The target was a Rieske domain-containing protein from Bacteria candidate phyla.

Target sequence: MWYTITRSDHLPLNGTLALRHHGWRVLLVRTAEGVFALEDKCPHQEQTMGGGLVEGHTISCPWHSVTVDLRTGVILKDMGFLGMPPMRVFQVREENGAILVDLPEGPPPPPPPLADD

Starting minibinder sequence: GEYGPYGNLIGPAFHPARRRMTGRERRRIMRFLRAWLRAYLRDDEAEMRRVFYRDRRFLLRLYRRLEPVIEARSGIPREELRALRAFLERLAR

Folding the sequences together gives this model.
């Protein structure tokens, strides 16, 4: 379902905005090419990627130097945690000064029972 | 150069200890990590070195204070942590 998430002017060029909506953790990123939306779960699942380094179509986590392609969620670089699944990407629009994101109906699934790290 | 590999250890080493940092310490480590990462992504060894040198004493002081948590929680092999500490000590001299 499409939800109005925030105002366009809250997200500057090469900026990020990390927020929650209907239980989903949403990371918004503005680039010169447009706005992207991902589920805001660092590959290590402990940290938001809000405040990450945005360059071109990528965002990098300063803590782990993990680089993610904003268009696909694919992990381009990691710290030896090979085989990390892509980050979930959400569809996003800008309309009438607002940013809208298409989020799944219902709450996000609970974390796996074995994911204490 | 050595500033790439050691820079890649700083974030993971300190991350599990972030809750033990003051707000000021977290802001300063994040300033370091962002500056270093920008240089790293550009393959700029001289800039990585400059960023390390700028914060060398802060990094060593913080490492020493948080070392028990870093050793217990980072998942980094002990030998690599010893090398990282020795590097920070040389740099802060």
């Amino acid at each position: 379902m499409w939800y109005t998430i925030t105002r366009s002017d809250h997200l500057p060029l090469n900026g990020t905005l990390a927020l929650r909506h209907h239980g989903w953790r949403v990371l918004l990123v503005r680039t010169a090419e447009g706005v992207f939306a991902l589920e805001d779960k660092c590959p290590h699942q402990e940290q938001t990627m809000g405040g990450g380094l945005v360059e071109g179509h990528t965002i990098s986590c300063p803590w782990h130097s993990v680089t993610v392609d904003l268009r696909t969620g694919v992990i381009l670089k990691d710290m030896g945690f090979l085989g990390m699944p892509p980050m979930r990407v959400f569809q996003v629009r800008e309309e009438n000064g607002a940013i809208l994101v298409d989020l799944p109906e219902g709450p996000p699934p609970p974390p796996p029972p074995l994911a204490d790290d | 150069g050595e500033y790439g590999p050691y820079g890649n250890l700083i974030g993971p080493a300190f991350h599990p200890a972030r809750r033990r940092m003051t707000g000021r310490e977290r802001r300063r480590i994040m300033r370091f990590l962002r500056a270093w990462l920008r240089a790293y992504l550009r393959d700029d060894e001289a800039e990585m070195r400059r960023v390390f040198y700028r914060d060398r004493r802060f990094l060593l002081r913080l490492y020493r204070r948080l070392e028990p948590v870093i050793e217990a929680r980072s998942g980094i092999p002990r030998e690599e942590l010893r090398a990282l500490r020795a590097f920070l000590e040389r740099l802060a001299r």

All structures and binding outcomes described here were predicted by computation, and none was measured in an assay.

## Step 1: R34F, Y40W, E45P

In the binder's second helix, R34 hydrogen-bonded to the backbone of target G51 and rested on P62, while Y40 only grazed target K77. E45, in the third helix, had no lasting target contact. Together, the mutations were predicted to be beneficial, and this design became the reference.

F34 lay against target G52, L53 and P62, and W40 against S65 and K77, with a backbone hydrogen bond to K77. P45 stayed off the interface, and binder H15 lost its hydrogen bond to target Q47. Broader aromatic packing probably helped, though no single mutation could be credited.

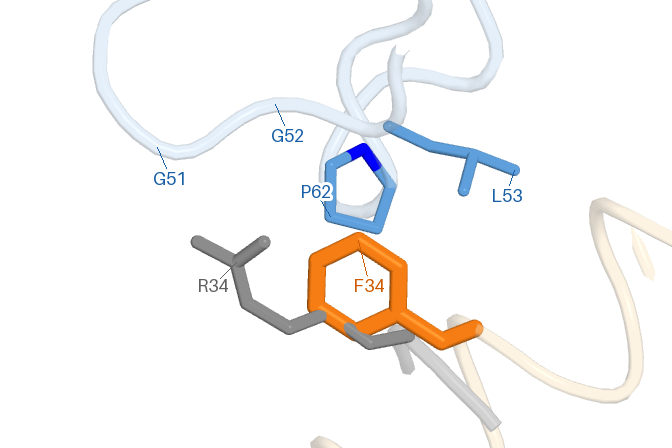
R34F beside target G51, G52, L53 and P62, with the old side chain gray, the new one orange and target residues blue. Throughout, dashed lines are the polar contacts of just the one model drawn; the discussion ignores those that don't recur across predictions.

## Step 2: L9V, L37N, W40D

Binder L9, in the first helix, made no consistent target contact. L37, in the second, sat on target L53, S60 and P62, and W40 on S65 and K77. The variant was far inferior by the score and had no reliable binding pose. Making two nonpolar contact residues polar may have removed too much packing.

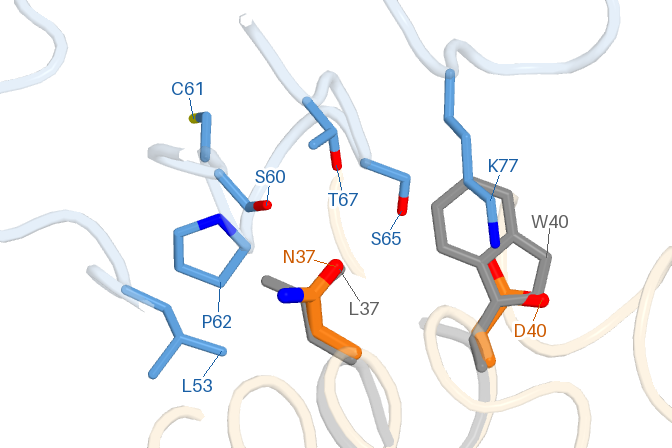
L37N and W40D, overlaid on the earlier design's pose, near target L53, S60, P62, S65 and K77.

## Step 3: L9A, L33Q, L37F

L9 lay outside the interface, L33 in the second helix touched target W63, and L37 covered target L53, S60 and P62. This combination was predicted to bind much worse, and could not be placed with confidence. A polar amide at 33 or a bulky ring at 37 could each have disturbed the fit.

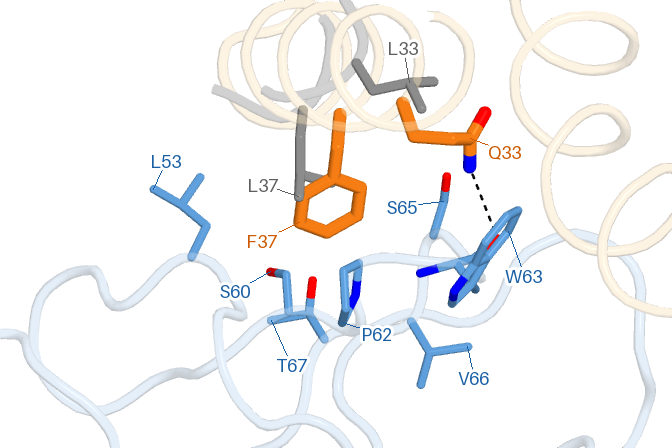
L37F and L33Q with target L53, S60, P62 and W63.

## Step 4: L41N

L41, in the binder's second helix, leaned on target T67. The modelled interaction got stronger with asparagine, so the mutation joined the reference. N41 hydrogen-bonded to target S60 and T67, while binder R18 picked up contact with target W63, and M30 with P62. A small amide seemed to suit these two strand hydroxyls, which leucine could not pair with.

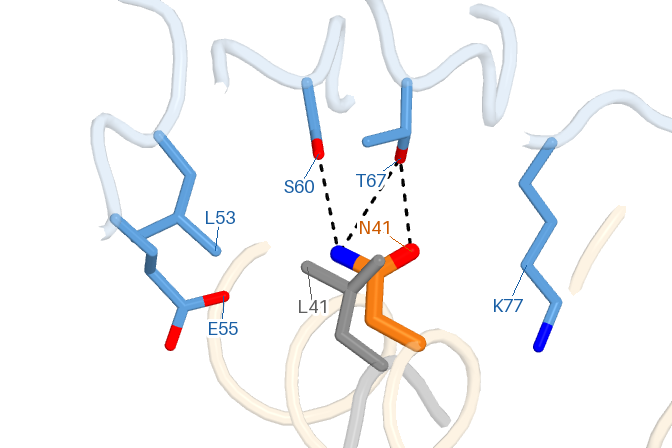
L41N among target L53, E55, S60, T67 and K77.

## Step 5: F14L, F34W, L37P

F14, in the first helix, just brushed target W63. F34 covered target G52, L53 and P62, next to L37 on L53, S60 and P62. The set was predicted to be strongly deleterious and yielded no trustworthy pose. Proline in the middle of the second helix was the likeliest cause, as it breaks helical hydrogen bonding, but it was not tested alone.

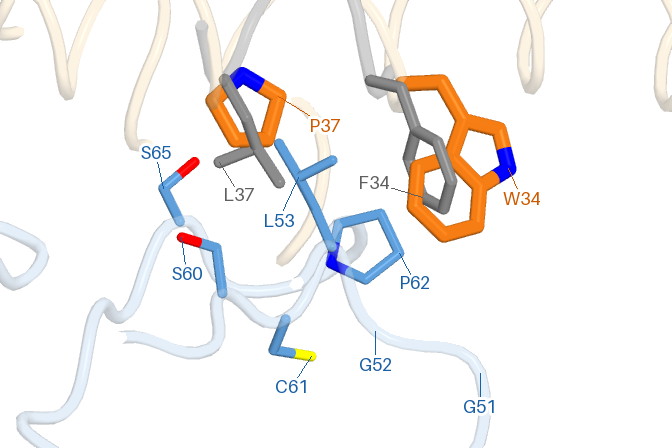
F34W and L37P near target G52, L53, S60 and P62.

## Step 6: N8H, L33I, W40D

N8, in the first helix, touched target S65 and M79, and L33 touched P62 and W63. W40 spread over target S65, K77 and D78, with its backbone bond to K77. The modelled interaction became much weaker.

H8 made a backbone hydrogen bond to target S65, I33 kept leucine's partners, and D40 retained the backbone bond and added a salt bridge with K77. However, binder L37 left target L53, and N41 lost both its hydrogen bonds. The new charge pair apparently could not offset those losses.

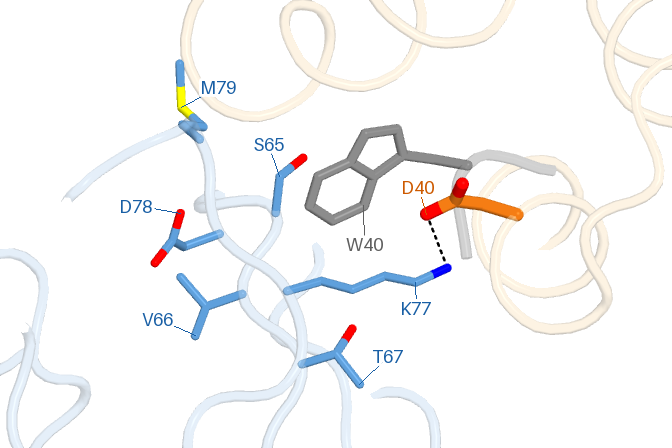
W40D beside target S65, K77, D78 and M79.

## Step 7: W40K

Here W40, which lay on target S65, K77 and D78, was mutated alone. The change was predicted to be neutral, and the reference kept tryptophan. K40 packed against target K77 and hydrogen-bonded to the backbones of S65 and D78. Its long chain and terminal amine seemed able to substitute for the ring.

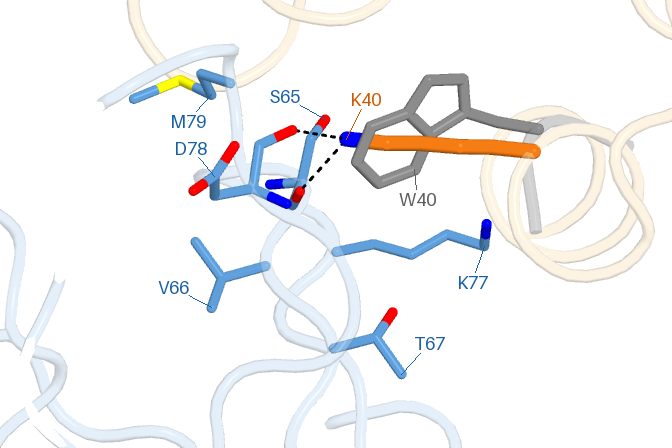
W40K beside target S65, K77, D78 and M79.

## Step 8: P12K

P12, in the binder's first helix, rested on target W63 and M79. The lysine variant was far superior by the score and became the reference.

K12 formed a backbone-to-backbone hydrogen bond with target W63. Binder N8 gained a bond to the backbone of target H64, W36 reached S65, and W40 reached M79. Proline lacks a backbone NH, so replacing it plausibly let the helix pair with this loop. The gain may have owed little to lysine's charge.

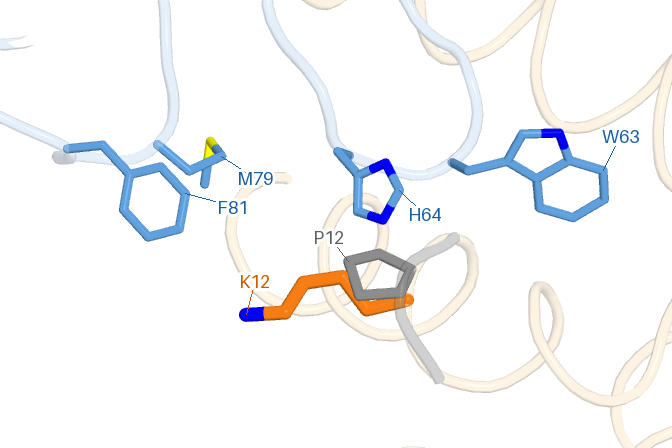
P12K with target W63, H64, M79 and F81.

## Step 9: H15F, R18M, R38Y

In the first helix, H15 nestled against target Q47, W63 and H64, and R18 against W63. R38, in the second, touched target L53. The variant was predicted to bind far worse, with no dependable pose. All three mutations made polar contact residues more hydrophobic, but their effects could not be separated.

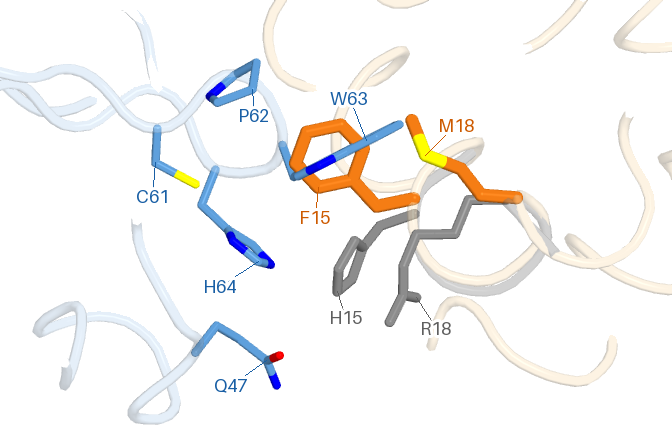
H15F and R18M, overlaid on the earlier design's pose, near target Q47, W63 and H64.

## Step 10: E71R

E71 sat in the binder's third helix with no persistent target contact. The charge reversal was about level with the reference by the score and was not kept. R71 also stayed clear of the target, which probably explained the indifference, although binder N41 added packing against target T67.

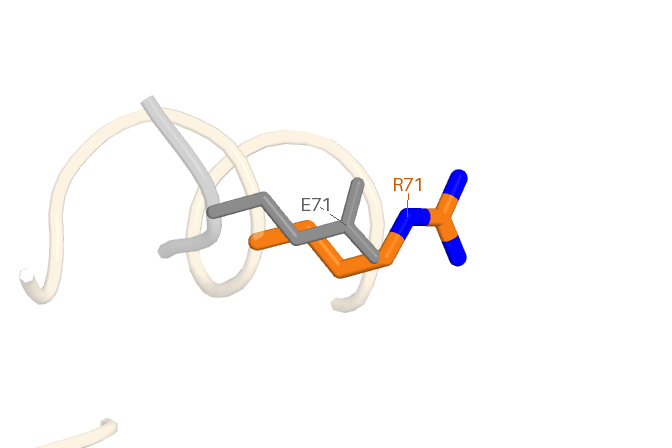
E71R, with no target residue close enough to be drawn.

## Step 11: N41E

In the reference, N41 hydrogen-bonded to target E55, S60 and T67. Glutamate was predicted to be highly deleterious, and no convincing pose emerged. It likely brought a negative charge too close to target E55, and it lacked the amide's ability to donate hydrogen bonds.

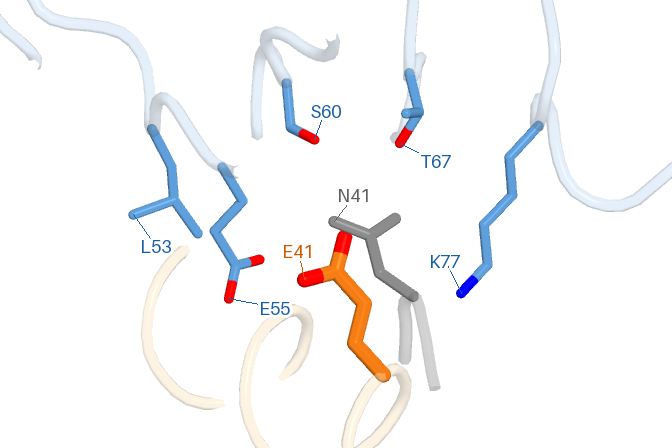
N41E facing target E55, S60 and T67.

## Step 12: L37F

L37, seated on target L53, S60 and P62, was now mutated alone. The modelled interaction got far weaker, and the binder's placement became uncertain. The site appeared too tight for a ring, and this mutation could by itself have accounted for step 3.

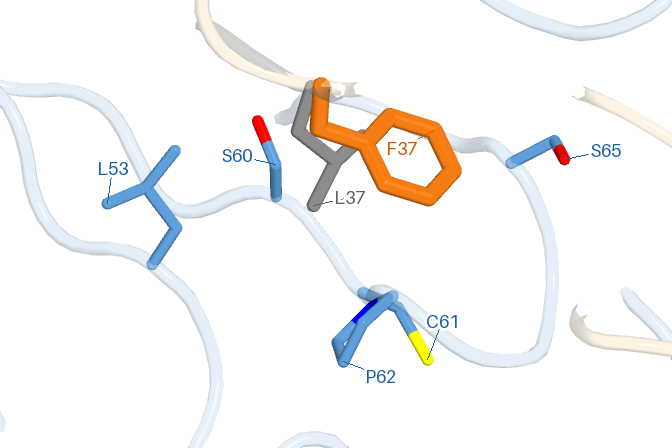
L37F against target L53, S60 and P62.

## Step 13: L33Y

Binder L33 lay on target P62 and W63. With tyrosine, the design was predicted to bind worse. Y33 kept both contacts and added hydrogen bonds to target S65 and to the backbones of W63 and S65. Yet binder N8 and K12 lost their bonds to the target backbone, and L37 came off P62. The larger side chain seemed to win its bonds at its neighbours' expense.

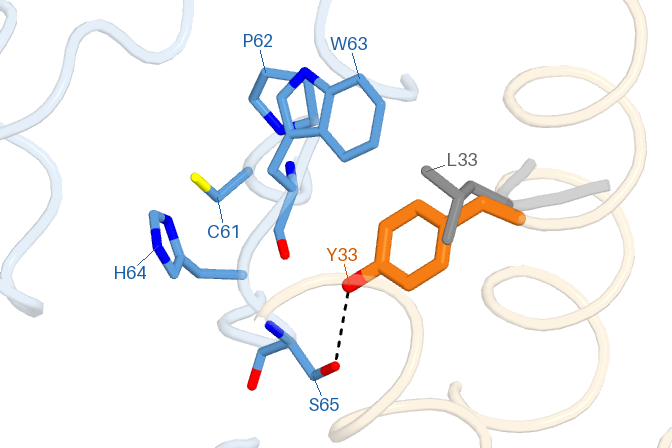
L33Y with target P62, W63, H64 and S65.

## Step 14: G11D

G11, in the first helix, made only glancing contact with target P62 and W63. The aspartate variant was markedly inferior by the score and had no credible pose. Glycine probably allowed the helix to approach this loop closely, leaving little room for a charged side chain.

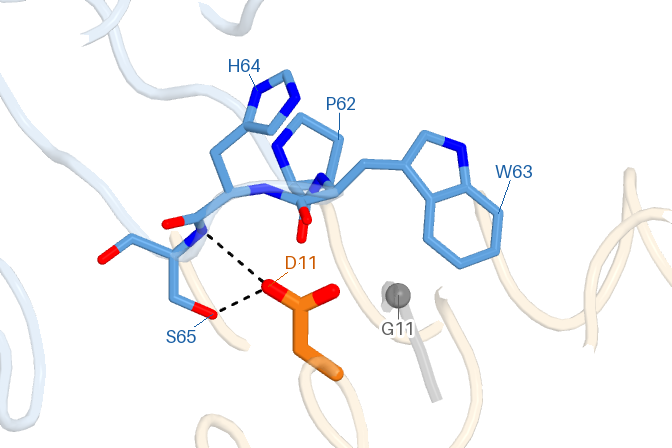
G11D near target P62, W63, H64 and S65.

## Step 15: K12E, M30A, R42N

K12 held its backbone bond with target W63. In the second helix, M30 touched target P62 and W63, and R42 formed a salt bridge with E55. The trio was predicted to bind much worse, and its pose was unresolved. Lost packing at 30, the lost charge pair at 42 and the reversed charge at 12 were all possible causes.

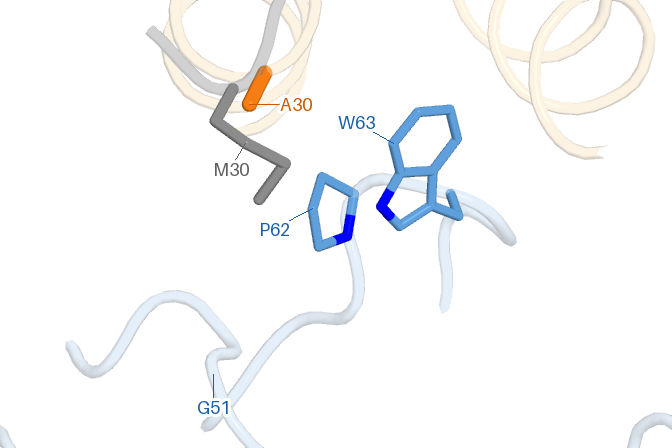
M30A beside target G51, P62 and W63.

## Step 16: F14I

Binder F14 only skimmed target W63. Isoleucine left the modelled interaction essentially unchanged and was not adopted. I14 was just as peripheral, and binder R18 lost contact with target W63. An aromatic ring seemed unnecessary here.

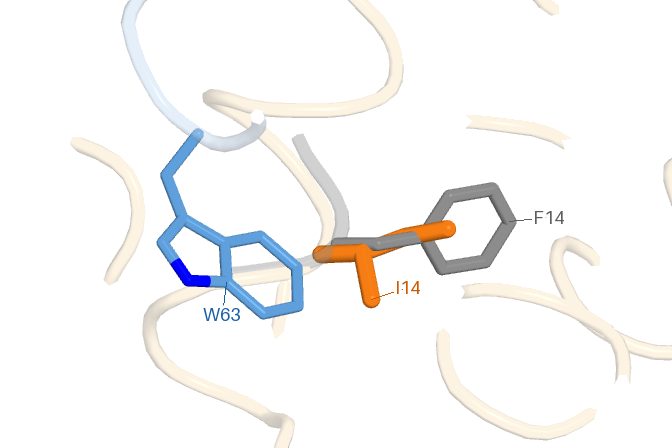
F14I near target W63.

## Step 17: N41L

This mutation restored the original leucine where N41 bonded to target E55, S60 and T67. It was predicted to be severely deleterious, leaving no reliable pose. Leucine could make none of those side-chain bonds, consistent with step 4. The contacts did not explain why it fared so much worse now that K12 was present.

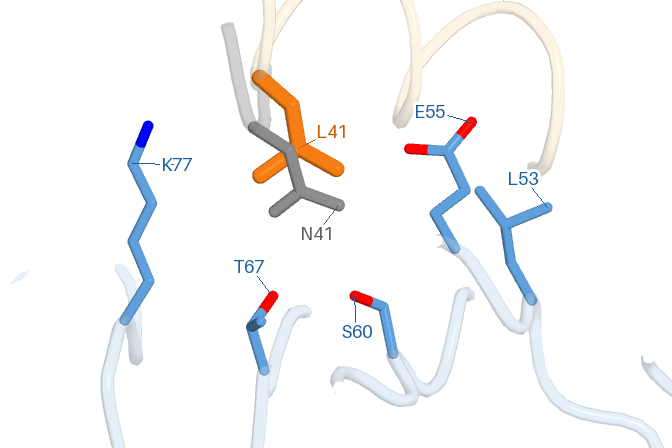
N41L facing target E55, S60 and T67.

## Step 18: F14Y

F14, at the fringe of target W63, received a hydroxyl group. The result was far inferior by the score. Y14 still hardly touched W63, and binder N8 lost its bond to the backbone of target H64. These small changes did not explain so large a drop.

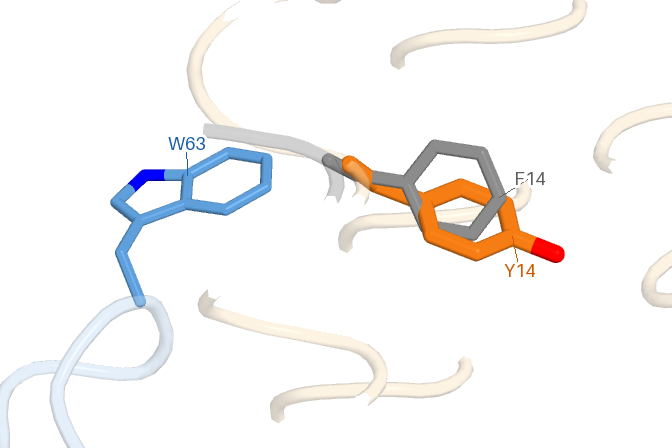
F14Y near target W63.

## What the predictions favored

The best design was the reference from step 8, carrying P12K, R34F, Y40W, L41N and E45P. It had a confidently modelled interface and was predicted to bind far better than the starting design.

Final sequence: GEYGPYGNLIGKAFHPARRRMTGRERRRIMRFLFAWLRAWNRDDPAEMRRVFYRDRRFLLRLYRRLEPVIEARSGIPREELRALRAFLERLAR

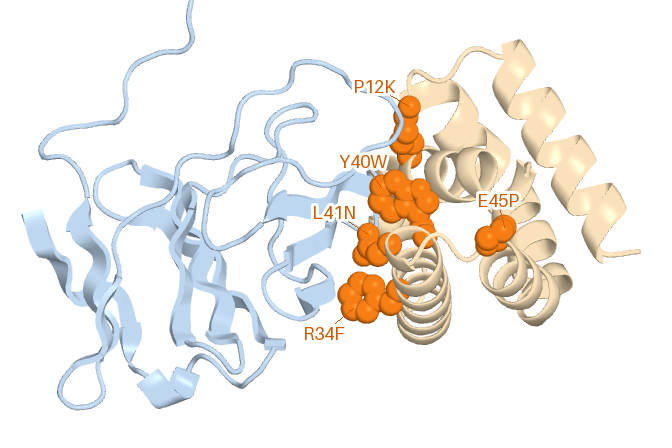
The final complex, with the target pale blue, the binder pale orange and side chains that differ from the start as orange spheres.

Along the first helix, the predictions favored close backbone pairing with the target's W63 and H64 loop. That meant lysine rather than proline at binder position 12, glycine at 11, and N8 bonding to target H64 and S65. Binder H15 and R18 also lay against target W63, though neither was varied alone.

Along the second helix, they favored well-fitted nonpolar side chains over target L53, P62 and W63: binder M30, L33, F34 and L37, with leucine preferred to the aromatic rings tried at 33 and 37. Farther along, the target called for polar partners. The neutral amide of binder N41 suited target E55, S60 and T67, while binder R42 and D43 paired with target E55 and K77, respectively. Position 40 accepted a long side chain, either tryptophan or lysine.

The predictions argued against aspartate at 11, tyrosine at 14 or 33, phenylalanine at 37, and glutamate or leucine at 41. They also cautioned against adding hydrogen bonds or salt bridges at the cost of the existing bonds from N8, K12 and N41.